The target is an HPr-rel-A system PqqD family peptide chaperone from a Planctomycetota bacterium.

Target sequence: MQSLKKRSDLLVEEIEDEVVIYDPRTHRVHHLNPMASIIWELFDVSVSPQEIVKEIVEALKTDSSTVEKDVQETLKHLQERGLLE

Starting nanobody, numbered sequentially like the target: QVQLVESGGGLVQAGGSLRLSCAASGRTSGINAMGWFRQAQGKEREFVATINLSSGSTYYTNSVKGRFTISRDDATNTVYLQMNSLKPEDTAIYYCAALVPISRDSPFFWDYEPYWGQGTQVTVSS

Predicted structure:
Amino acid sequence: MQSLKKRSDLLVEEIEDEVVIYDPRTHRVHHLNPMASIIWELFDVSVSPQEIVKEIVEALKTDSSTVEKDVQETLKHLQERGLLE
Amino acid sequence: QVQLVESGGGLVQAGGSLRLSCAASGRTSGINAMGWFRQAQGKEREFVATINLSSGSTYYTNSVKGRFTISRDDATNTVYLQMNSLKPEDTAIYYCAALVPISRDSPFFWDYEPYWGQGTQVTVSS
């Protein structure tokens, strides 16, 4: 139900176009590539995965099925690392 | 497995310069990047600068660009932070970090385990 919210205890920095996250629970650093960083930033507006896909497709004018795959893969990896609550 | 020893901190007047050093020892062959973070009193630790040890690429937080330079000595596993035009807001404990890759099973994410030094105090007086 609330599984698509960023954890509030993460230390997040933006270096150039890429997000770097320090997780104080696991003591790990996650470095996101440019596409994953865009997806991560769109969670700030409490959007659904479908809305994230729509925003990226409109902004980049690219194939929606490719963007959908990238969004789903990124969400899978965020959840596996425990970065969403 | 990786030990980091910082040095070079101290008290300096605004406009002055300091050079921080970080020597890595132990199992250093796995280190992908080294860098500097800082933590001012009452604030969270923030990124300052990093250098990729294979490519030599450097990255800086915006507030230090043009004033700080990160570099390395290939022979000694030592990374330096040259800090010029120091300001009172640069006052912090400066921590060296070494990033060791854990896995790279995704084109979207790199996961690292950070190793930290004990920190060195930098105090910039007005």

All structures and binding outcomes here are computed predictions, not measurements.

## Variant 1

In the starting nanobody, our reference, Tyr59 touches target Ile15 and Glu16, Phe109 nestles between target Leu32 and the helix bearing Leu78, Asp111 bonds to target His30 and Arg81, and Pro114 touches target His27 and Val29. Do p.Tyr59Arg, p.Phe109Ala, p.Asp111Gln and p.Pro114Gln hurt predicted binding?

Yes, severely. No reliable complex emerges, possibly because hydrophobic packing and a salt bridge are removed together.

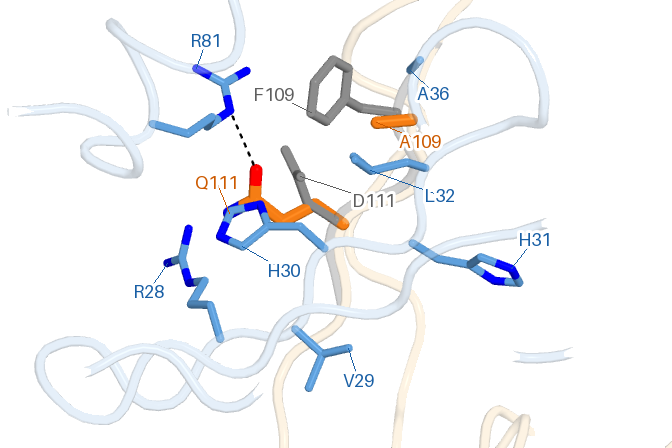
p.Phe109Ala and p.Asp111Gln near target His30, Leu32 and Arg81, with old side chains gray, new ones orange and target residues blue. Dashes in these pictures mark polar contacts in a single prediction; the text follows the consensus of the predictions, so the two can differ.

## Variant 2

In the nanobody's CDR3 loop, Ser106 hydrogen-bonds to target His77, while Phe108, beside Phe109, lies against target Asn33, Asp70 and Glu73. Is a variant with p.Ser106Arg, p.Phe108Leu and p.Phe109Leu predicted to outperform the reference?

No, it underperforms. Its placement is too uncertain for contacts to explain why.

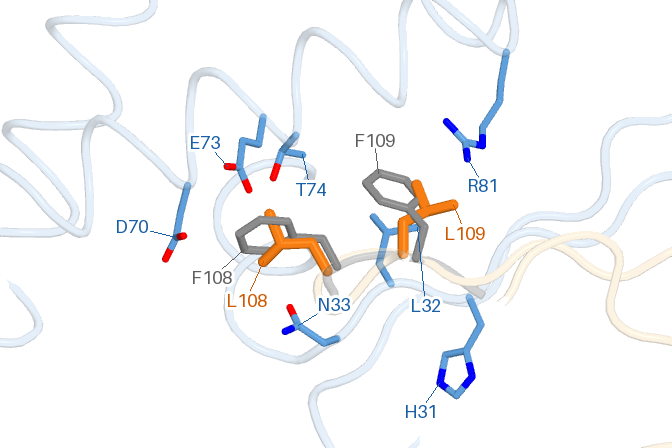
p.Phe108Leu and p.Phe109Leu near target Leu32, Asn33 and Glu73.

## Variant 3

Nanobody Ser106, Phe109 and Asp111 all reach the target helix carrying His77 and Arg81. Are p.Ser106Met, p.Phe109Leu and p.Asp111Ser tolerated without loss of predicted affinity?

Yes, it is about unchanged, and the reference stays. The nanobody shifts, and Leu109 packs only against target Leu32. Met106 touching target His77 and Arg81, and Ser111 hydrogen-bonding to target His30 and Arg81, may compensate.

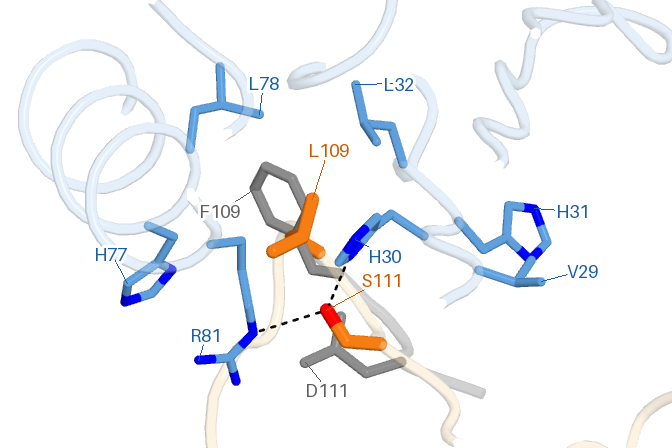
p.Phe109Leu and p.Asp111Ser near target His30, Leu32 and Arg81.

## Variant 4

Next to the two helix-facing phenylalanines, nanobody Trp110 rests on target His31 and Asn33. Which way do p.Phe108Gln, p.Phe109Gln and p.Trp110Tyr shift predicted affinity?

Sharply downward, with no dependable binding position. Glutamine may be too polar for the leucine-lined site around position 109.

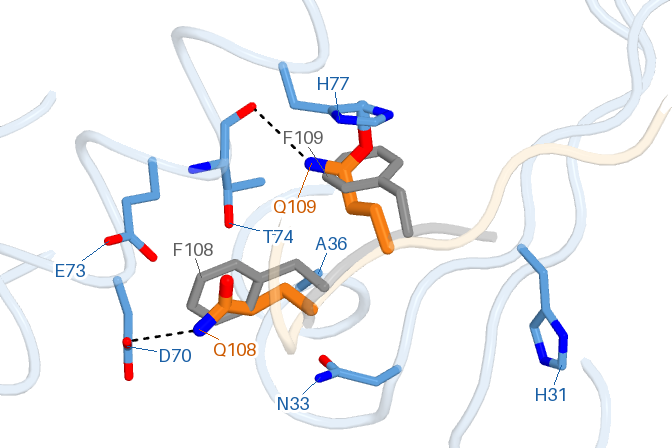
p.Phe108Gln and p.Phe109Gln near target Asn33, Glu73 and His77.

## Variant 5

Nanobody Pro114 sits against His27 and Val29 on a target strand. Does p.Pro114Met hurt predicted binding?

No, it helps greatly, and this variant becomes the reference. Met114 packs against target Tyr22 and Val29 and forms a backbone hydrogen bond with target His27. Proline lacks a backbone NH, so replacing it probably lets the loop pair further along the strand.

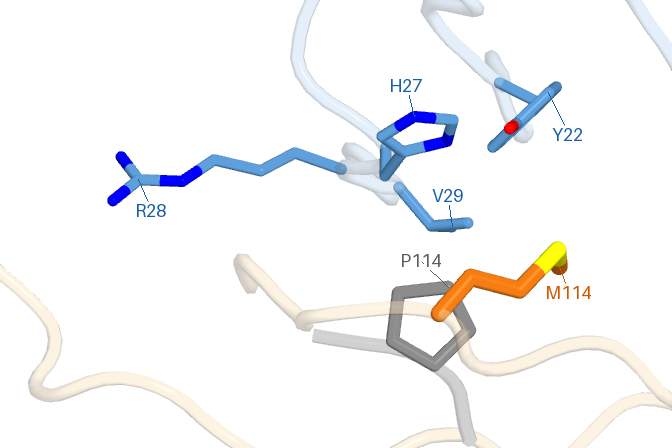
p.Pro114Met near target Tyr22, His27 and Val29.

## Variant 6

Nanobody Ile102 touches target Arg28, Phe108 the Asp70 helix, Trp110 His31 and Asn33, and Met114 Tyr22 and Val29. Are p.Ile102Leu, p.Phe108Asn, p.Trp110Tyr and p.Met114Leu predicted to beat the reference?

No, they fall far short. Both leucines keep their predecessors' contacts, but Asn108 retreats to target Asn33 and Tyr110 keeps only its backbone bond. Losing the helix contact may matter, as may a broken salt bridge between nanobody Glu113 and target Arg28.

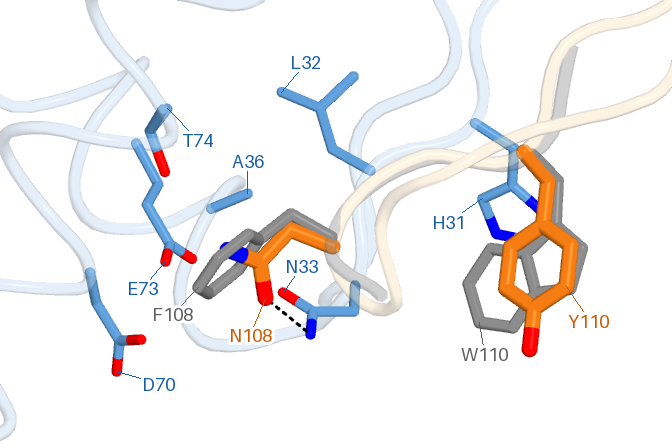
p.Phe108Asn and p.Trp110Tyr near target His31, Asn33 and Asp70.

## Variant 7

Nanobody Tyr59, in CDR2, hydrogen-bonds to the backbone of target Glu14, while Asp105 and Asp111 form salt bridges with target Arg81. Does predicted affinity survive p.Tyr59Lys, p.Asp105Tyr and p.Asp111Thr?

No, much is lost. Lys59 pairs with target Glu16 and Thr111 still bonds to target His30, but Tyr105 finds no stable partner. Removing both negative charges beside Arg81 is a plausible cause.

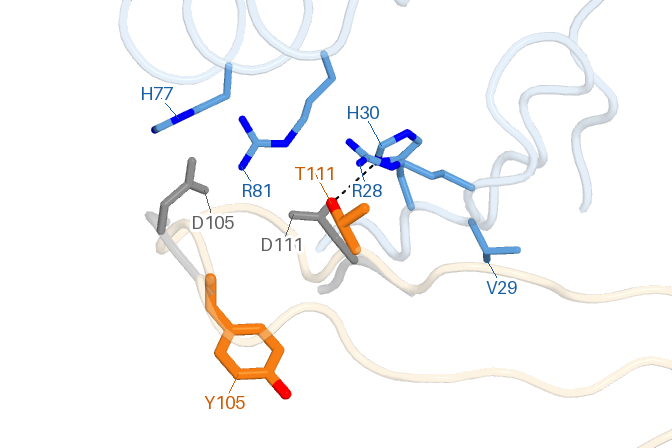
p.Asp111Thr and p.Asp105Tyr near target Arg28, His30 and Arg81.

## Variant 8

Nanobody Leu99 and Tyr112 both touch target Val29, and Phe108 reaches target Asp70 and Glu73. Where do p.Leu99Phe, p.Phe108Ile and p.Tyr112Ser send predicted affinity?

Steeply down. Phe99 still meets Val29, but Ile108 loses Asp70, and Ser112 trades Val29 packing for a hydrogen bond to target His31. The smaller side chains may cover too little surface.

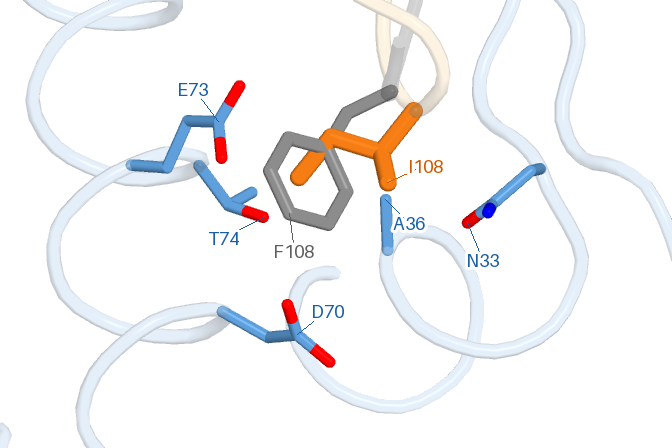
p.Phe108Ile near target Asn33, Asp70 and Glu73.

## Variant 9

Nanobody Leu99 leans on target Val29. Does p.Leu99Tyr alone hurt predicted binding?

Yes, it does. Tyr99 keeps that contact, but nanobody Glu113 loses its salt bridge to target Arg28. A bulky ring here may disturb the neighboring loop.

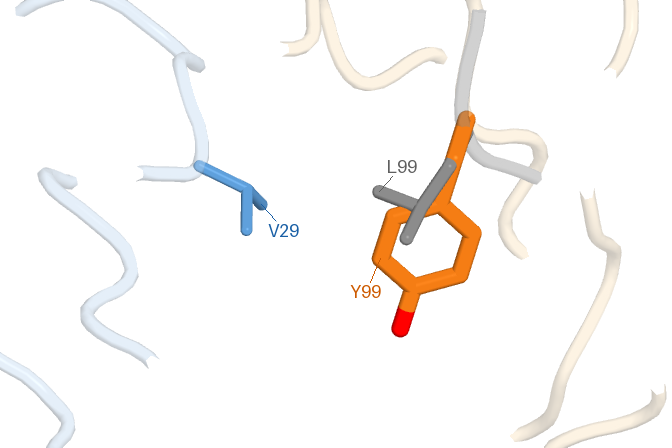
p.Leu99Tyr beside target Val29.

## Variant 10

Nanobody Tyr59 touches target Ile15, Phe109 Leu32 and Leu78, and Trp110 His31 and Asn33. Is a variant with p.Tyr59Leu, p.Phe109Glu and p.Trp110Leu predicted to outperform the reference?

No, it does far worse and has no well-defined placement. Burying a negative charge between the target's leucines is probably costly, though that change is not tested alone.

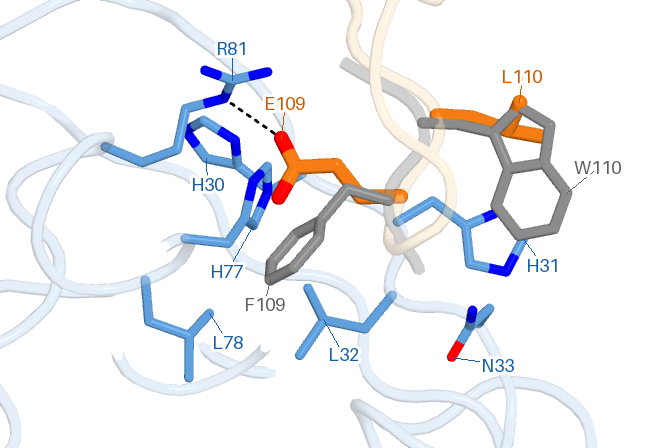
p.Phe109Glu and p.Trp110Leu near target His31, Leu32 and Leu78.

## Variant 11

Nanobody Phe108 and Phe109 face the target helix, Glu113 pairs with target Arg28, and Met114 touches target Tyr22 and Val29. Are p.Phe108Tyr, p.Phe109Leu, p.Glu113Ser and p.Met114Tyr tolerated without loss of predicted affinity?

No, it drops. Tyr108 adds a hydrogen bond to target Asp70 and Tyr114 keeps methionine's contacts. However, Leu109 misses target Thr74 and Leu78 and Ser113 gives up the salt bridge, which together may outweigh the gain.

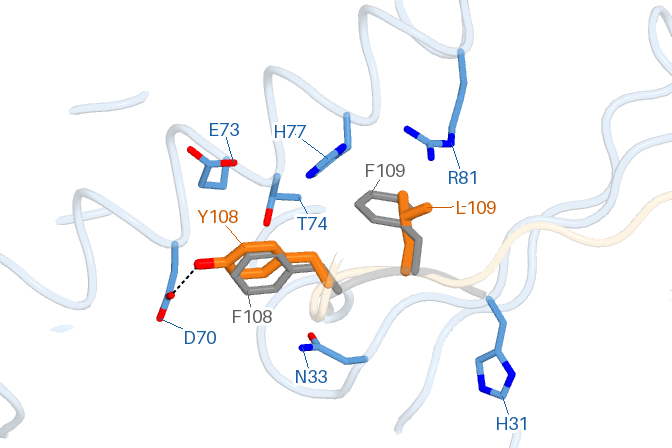
p.Phe108Tyr and p.Phe109Leu near target Asp70, His77 and Arg81.

## Variant 12

Nanobody Asp105 pairs with target Arg81 and Glu113 with Arg28, while Pro107 and Tyr112 make backbone bonds to target Asn33 and Val29. Which way do p.Asp105Asn, p.Pro107Ser, p.Tyr112Thr and p.Glu113Met move predicted affinity?

Far downward. The backbone bonds persist, Thr112 turns to target His31, and Met113 touches target His27 and Arg28. Both salt bridges and the Val29 packing at 112 disappear, which likely contributes.

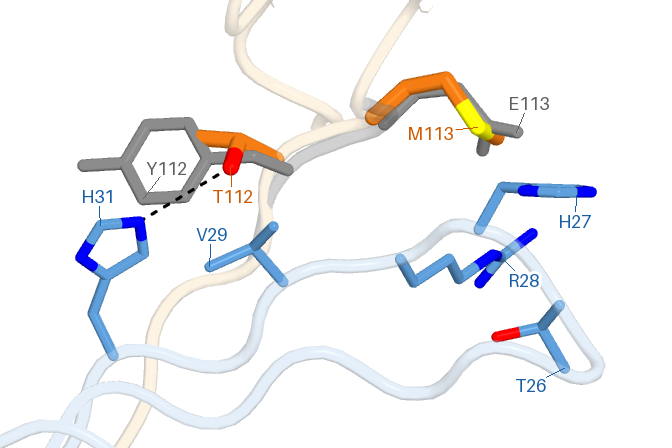
p.Tyr112Thr and p.Glu113Met near target Arg28, Val29 and His31.

## Variant 13

Nanobody Asp105 meets target Arg81, Phe108 Asp70 and Glu73, Trp110 His31 and Asn33, and Met114 Tyr22 and Val29. Do p.Asp105Leu, p.Phe108Tyr, p.Trp110Tyr and p.Met114His hurt predicted binding?

Yes, badly. Tyr108 bonds to Asp70 and His114 preserves its contacts, but Tyr110 stops packing and Leu105 has no lasting partner. Again, losing the charge at 105 is a suspect.

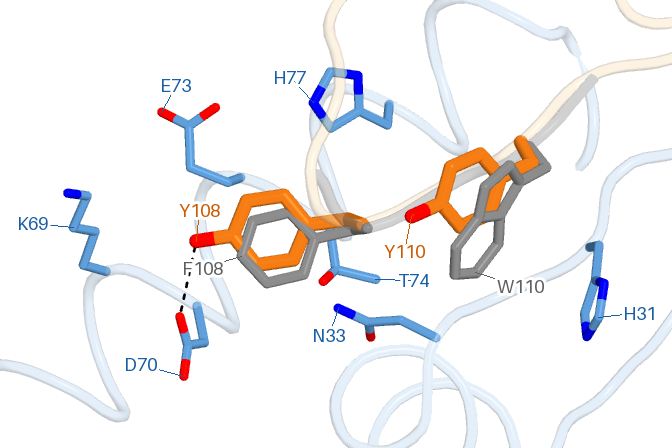
p.Phe108Tyr and p.Trp110Tyr near target His31, Asn33 and Asp70.

## Variant 14

Nanobody Leu99 touches target Val29, Arg104 has no regular partner, and Phe109 sits among target Leu32, His77, Leu78 and Arg81. Are p.Leu99Val, p.Arg104Thr and p.Phe109Met predicted to beat the reference?

Yes, and all three carry forward. Val99 only grazes Val29, Thr104 hydrogen-bonds to Arg81, and Met109 retains most of phenylalanine's contacts. Removing a positive charge near Arg81 while keeping hydrophobic packing may help, though the credit cannot be divided.

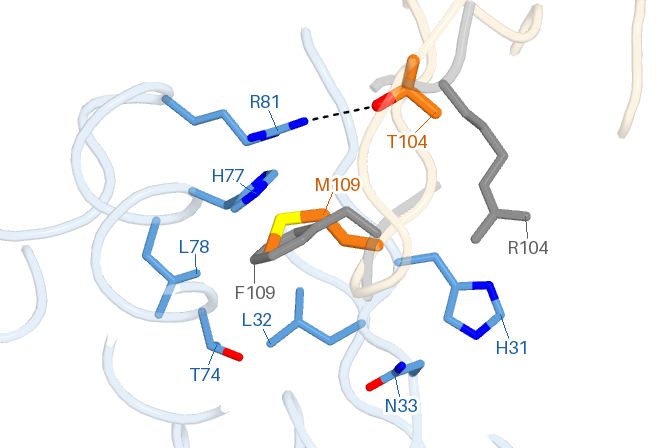
p.Phe109Met and p.Arg104Thr near target Leu32, Leu78 and Arg81.

## Variant 15

Nanobody Ile102 touches target Arg28, Ser106 His77, and Phe108 Asp70, Glu73 and His77. Does predicted affinity withstand p.Ile102Leu, p.Ser106Glu and p.Phe108Pro?

No, it declines. Leu102 keeps its contact, but Glu106 disengages and Pro108 leaves the acidic pair for target Ala36 and Thr74. Nanobody Thr104 and Pro107 also lose hydrogen bonds, suggesting a less well-seated loop.

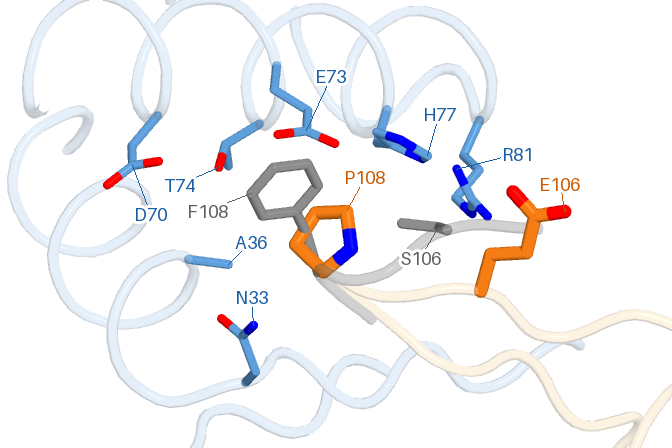
p.Phe108Pro and p.Ser106Glu near target Ala36, Thr74 and His77.

## Variant 16

Nanobody Gly30, in CDR1, makes no stable contact, whereas Phe108 touches target Asp70 and Glu73, Trp110 His31 and Asn33, and Glu113 Arg28. In which direction do p.Gly30Ser, p.Phe108His, p.Trp110Asn and p.Glu113Leu shift predicted affinity?

Upward, making this the reference. His108 keeps a ring against the acidic pair and adds a hydrogen bond to Glu73, a possible source of the gain. Ser30 stays uninvolved, Asn110 keeps only its backbone bond, and Leu113 just brushes the target. Neither the tryptophan nor the Arg28 salt bridge appears essential here.

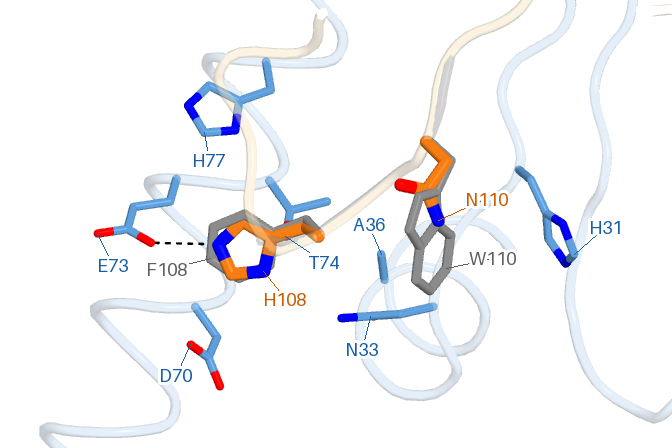
p.Phe108His and p.Trp110Asn near target His31, Asp70 and Glu73.

## Variant 17

Nanobody His108 bonds to target Glu73, Asn110 to the backbone of His31, and Asp111 to His30 and Arg81. Do p.His108Gln, p.Asn110Tyr and p.Asp111Tyr hurt predicted binding?

Yes, greatly. Gln108 hydrogen-bonds to target Glu73 and His77, and Tyr110 keeps the backbone bond. Tyr111 merely packs, however, and nanobody Asp105 also releases Arg81. Losing both salt bridges probably outweighs the new contacts.

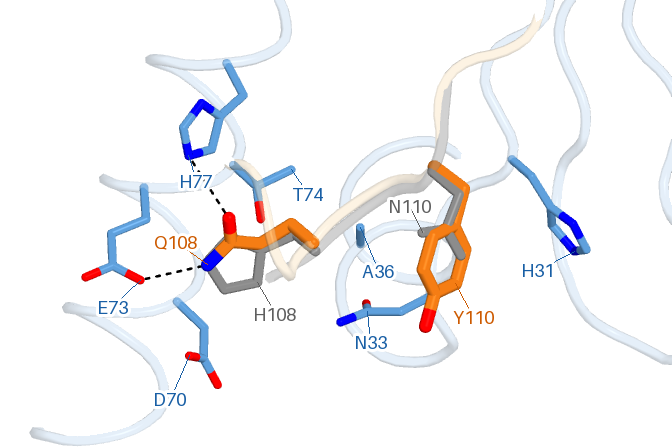
p.His108Gln and p.Asn110Tyr near target His31, Glu73 and His77.

## Variant 18

Nanobody Tyr59 engages target Glu13, Glu14 and Ile15, Asn110 bonds to target His31, and Val99 and Leu113 only skim the target. Are p.Tyr59Arg, p.Val99Ile, p.Asn110Asp and p.Leu113Arg predicted to outperform the reference?

No, they underperform. Arg59 keeps only Ile15 and forms no salt bridge with the nearby glutamates, while the other positions change little in their contacts. Tyrosine's ring and hydroxyl may suit this strand better than a positive charge.

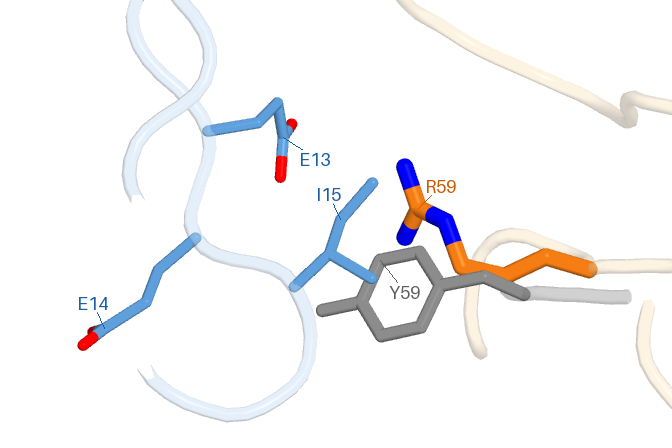
p.Tyr59Arg near target Glu13, Glu14 and Ile15.

## What the predictions favor

Variant 16 is the best design, with a confidently modelled interface and far better predicted binding than the start. It carries p.Gly30Ser, p.Leu99Val, p.Arg104Thr, p.Phe108His, p.Phe109Met, p.Trp110Asn, p.Glu113Leu and p.Pro114Met.

Final sequence: QVQLVESGGGLVQAGGSLRLSCAASGRTSSINAMGWFRQAQGKEREFVATINLSSGSTYYTNSVKGRFTISRDDATNTVYLQMNSLKPEDTAIYYCAAVVPISTDSPHMNDYLMYWGQGTQVTVSS

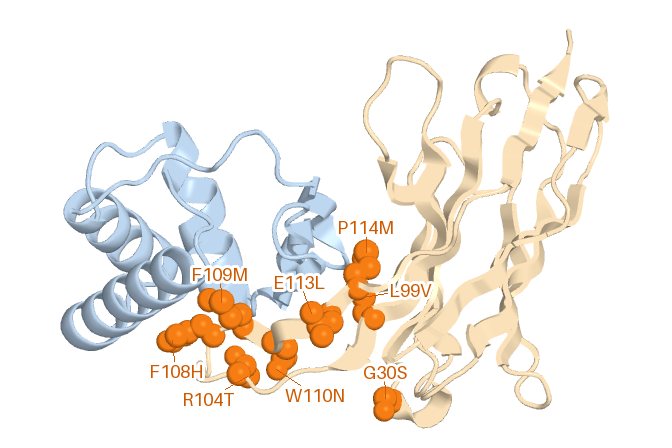
The final complex, with the target pale blue, the nanobody pale orange and side chains that differ from the start as orange spheres.

The predictions favor a CDR3 whose positions 108, 110, 112 and 114 pair through their backbone with target Asn33, His31, Val29 and His27. Methionine in place of proline at 114 is the only gain traced to a single change.

Among nanobody side chains, they favor histidine at 108 beside target Asp70 and Glu73, and methionine or phenylalanine at 109 between target Leu32 and Leu78. Target Arg81 suits hydrogen-bond acceptors: Thr104, Asp105 and Asp111, although serine at 111 is tolerated in one combination. Tyr59 and Tyr112 are worth keeping against target Ile15 and Val29, while 110 and 113 accept quite different side chains.

Avoid proline at 114 and an aromatic ring at 99. On the weaker evidence of combined changes, also avoid tiny or polar residues at 109 and stripping away the salt bridges to target Arg81.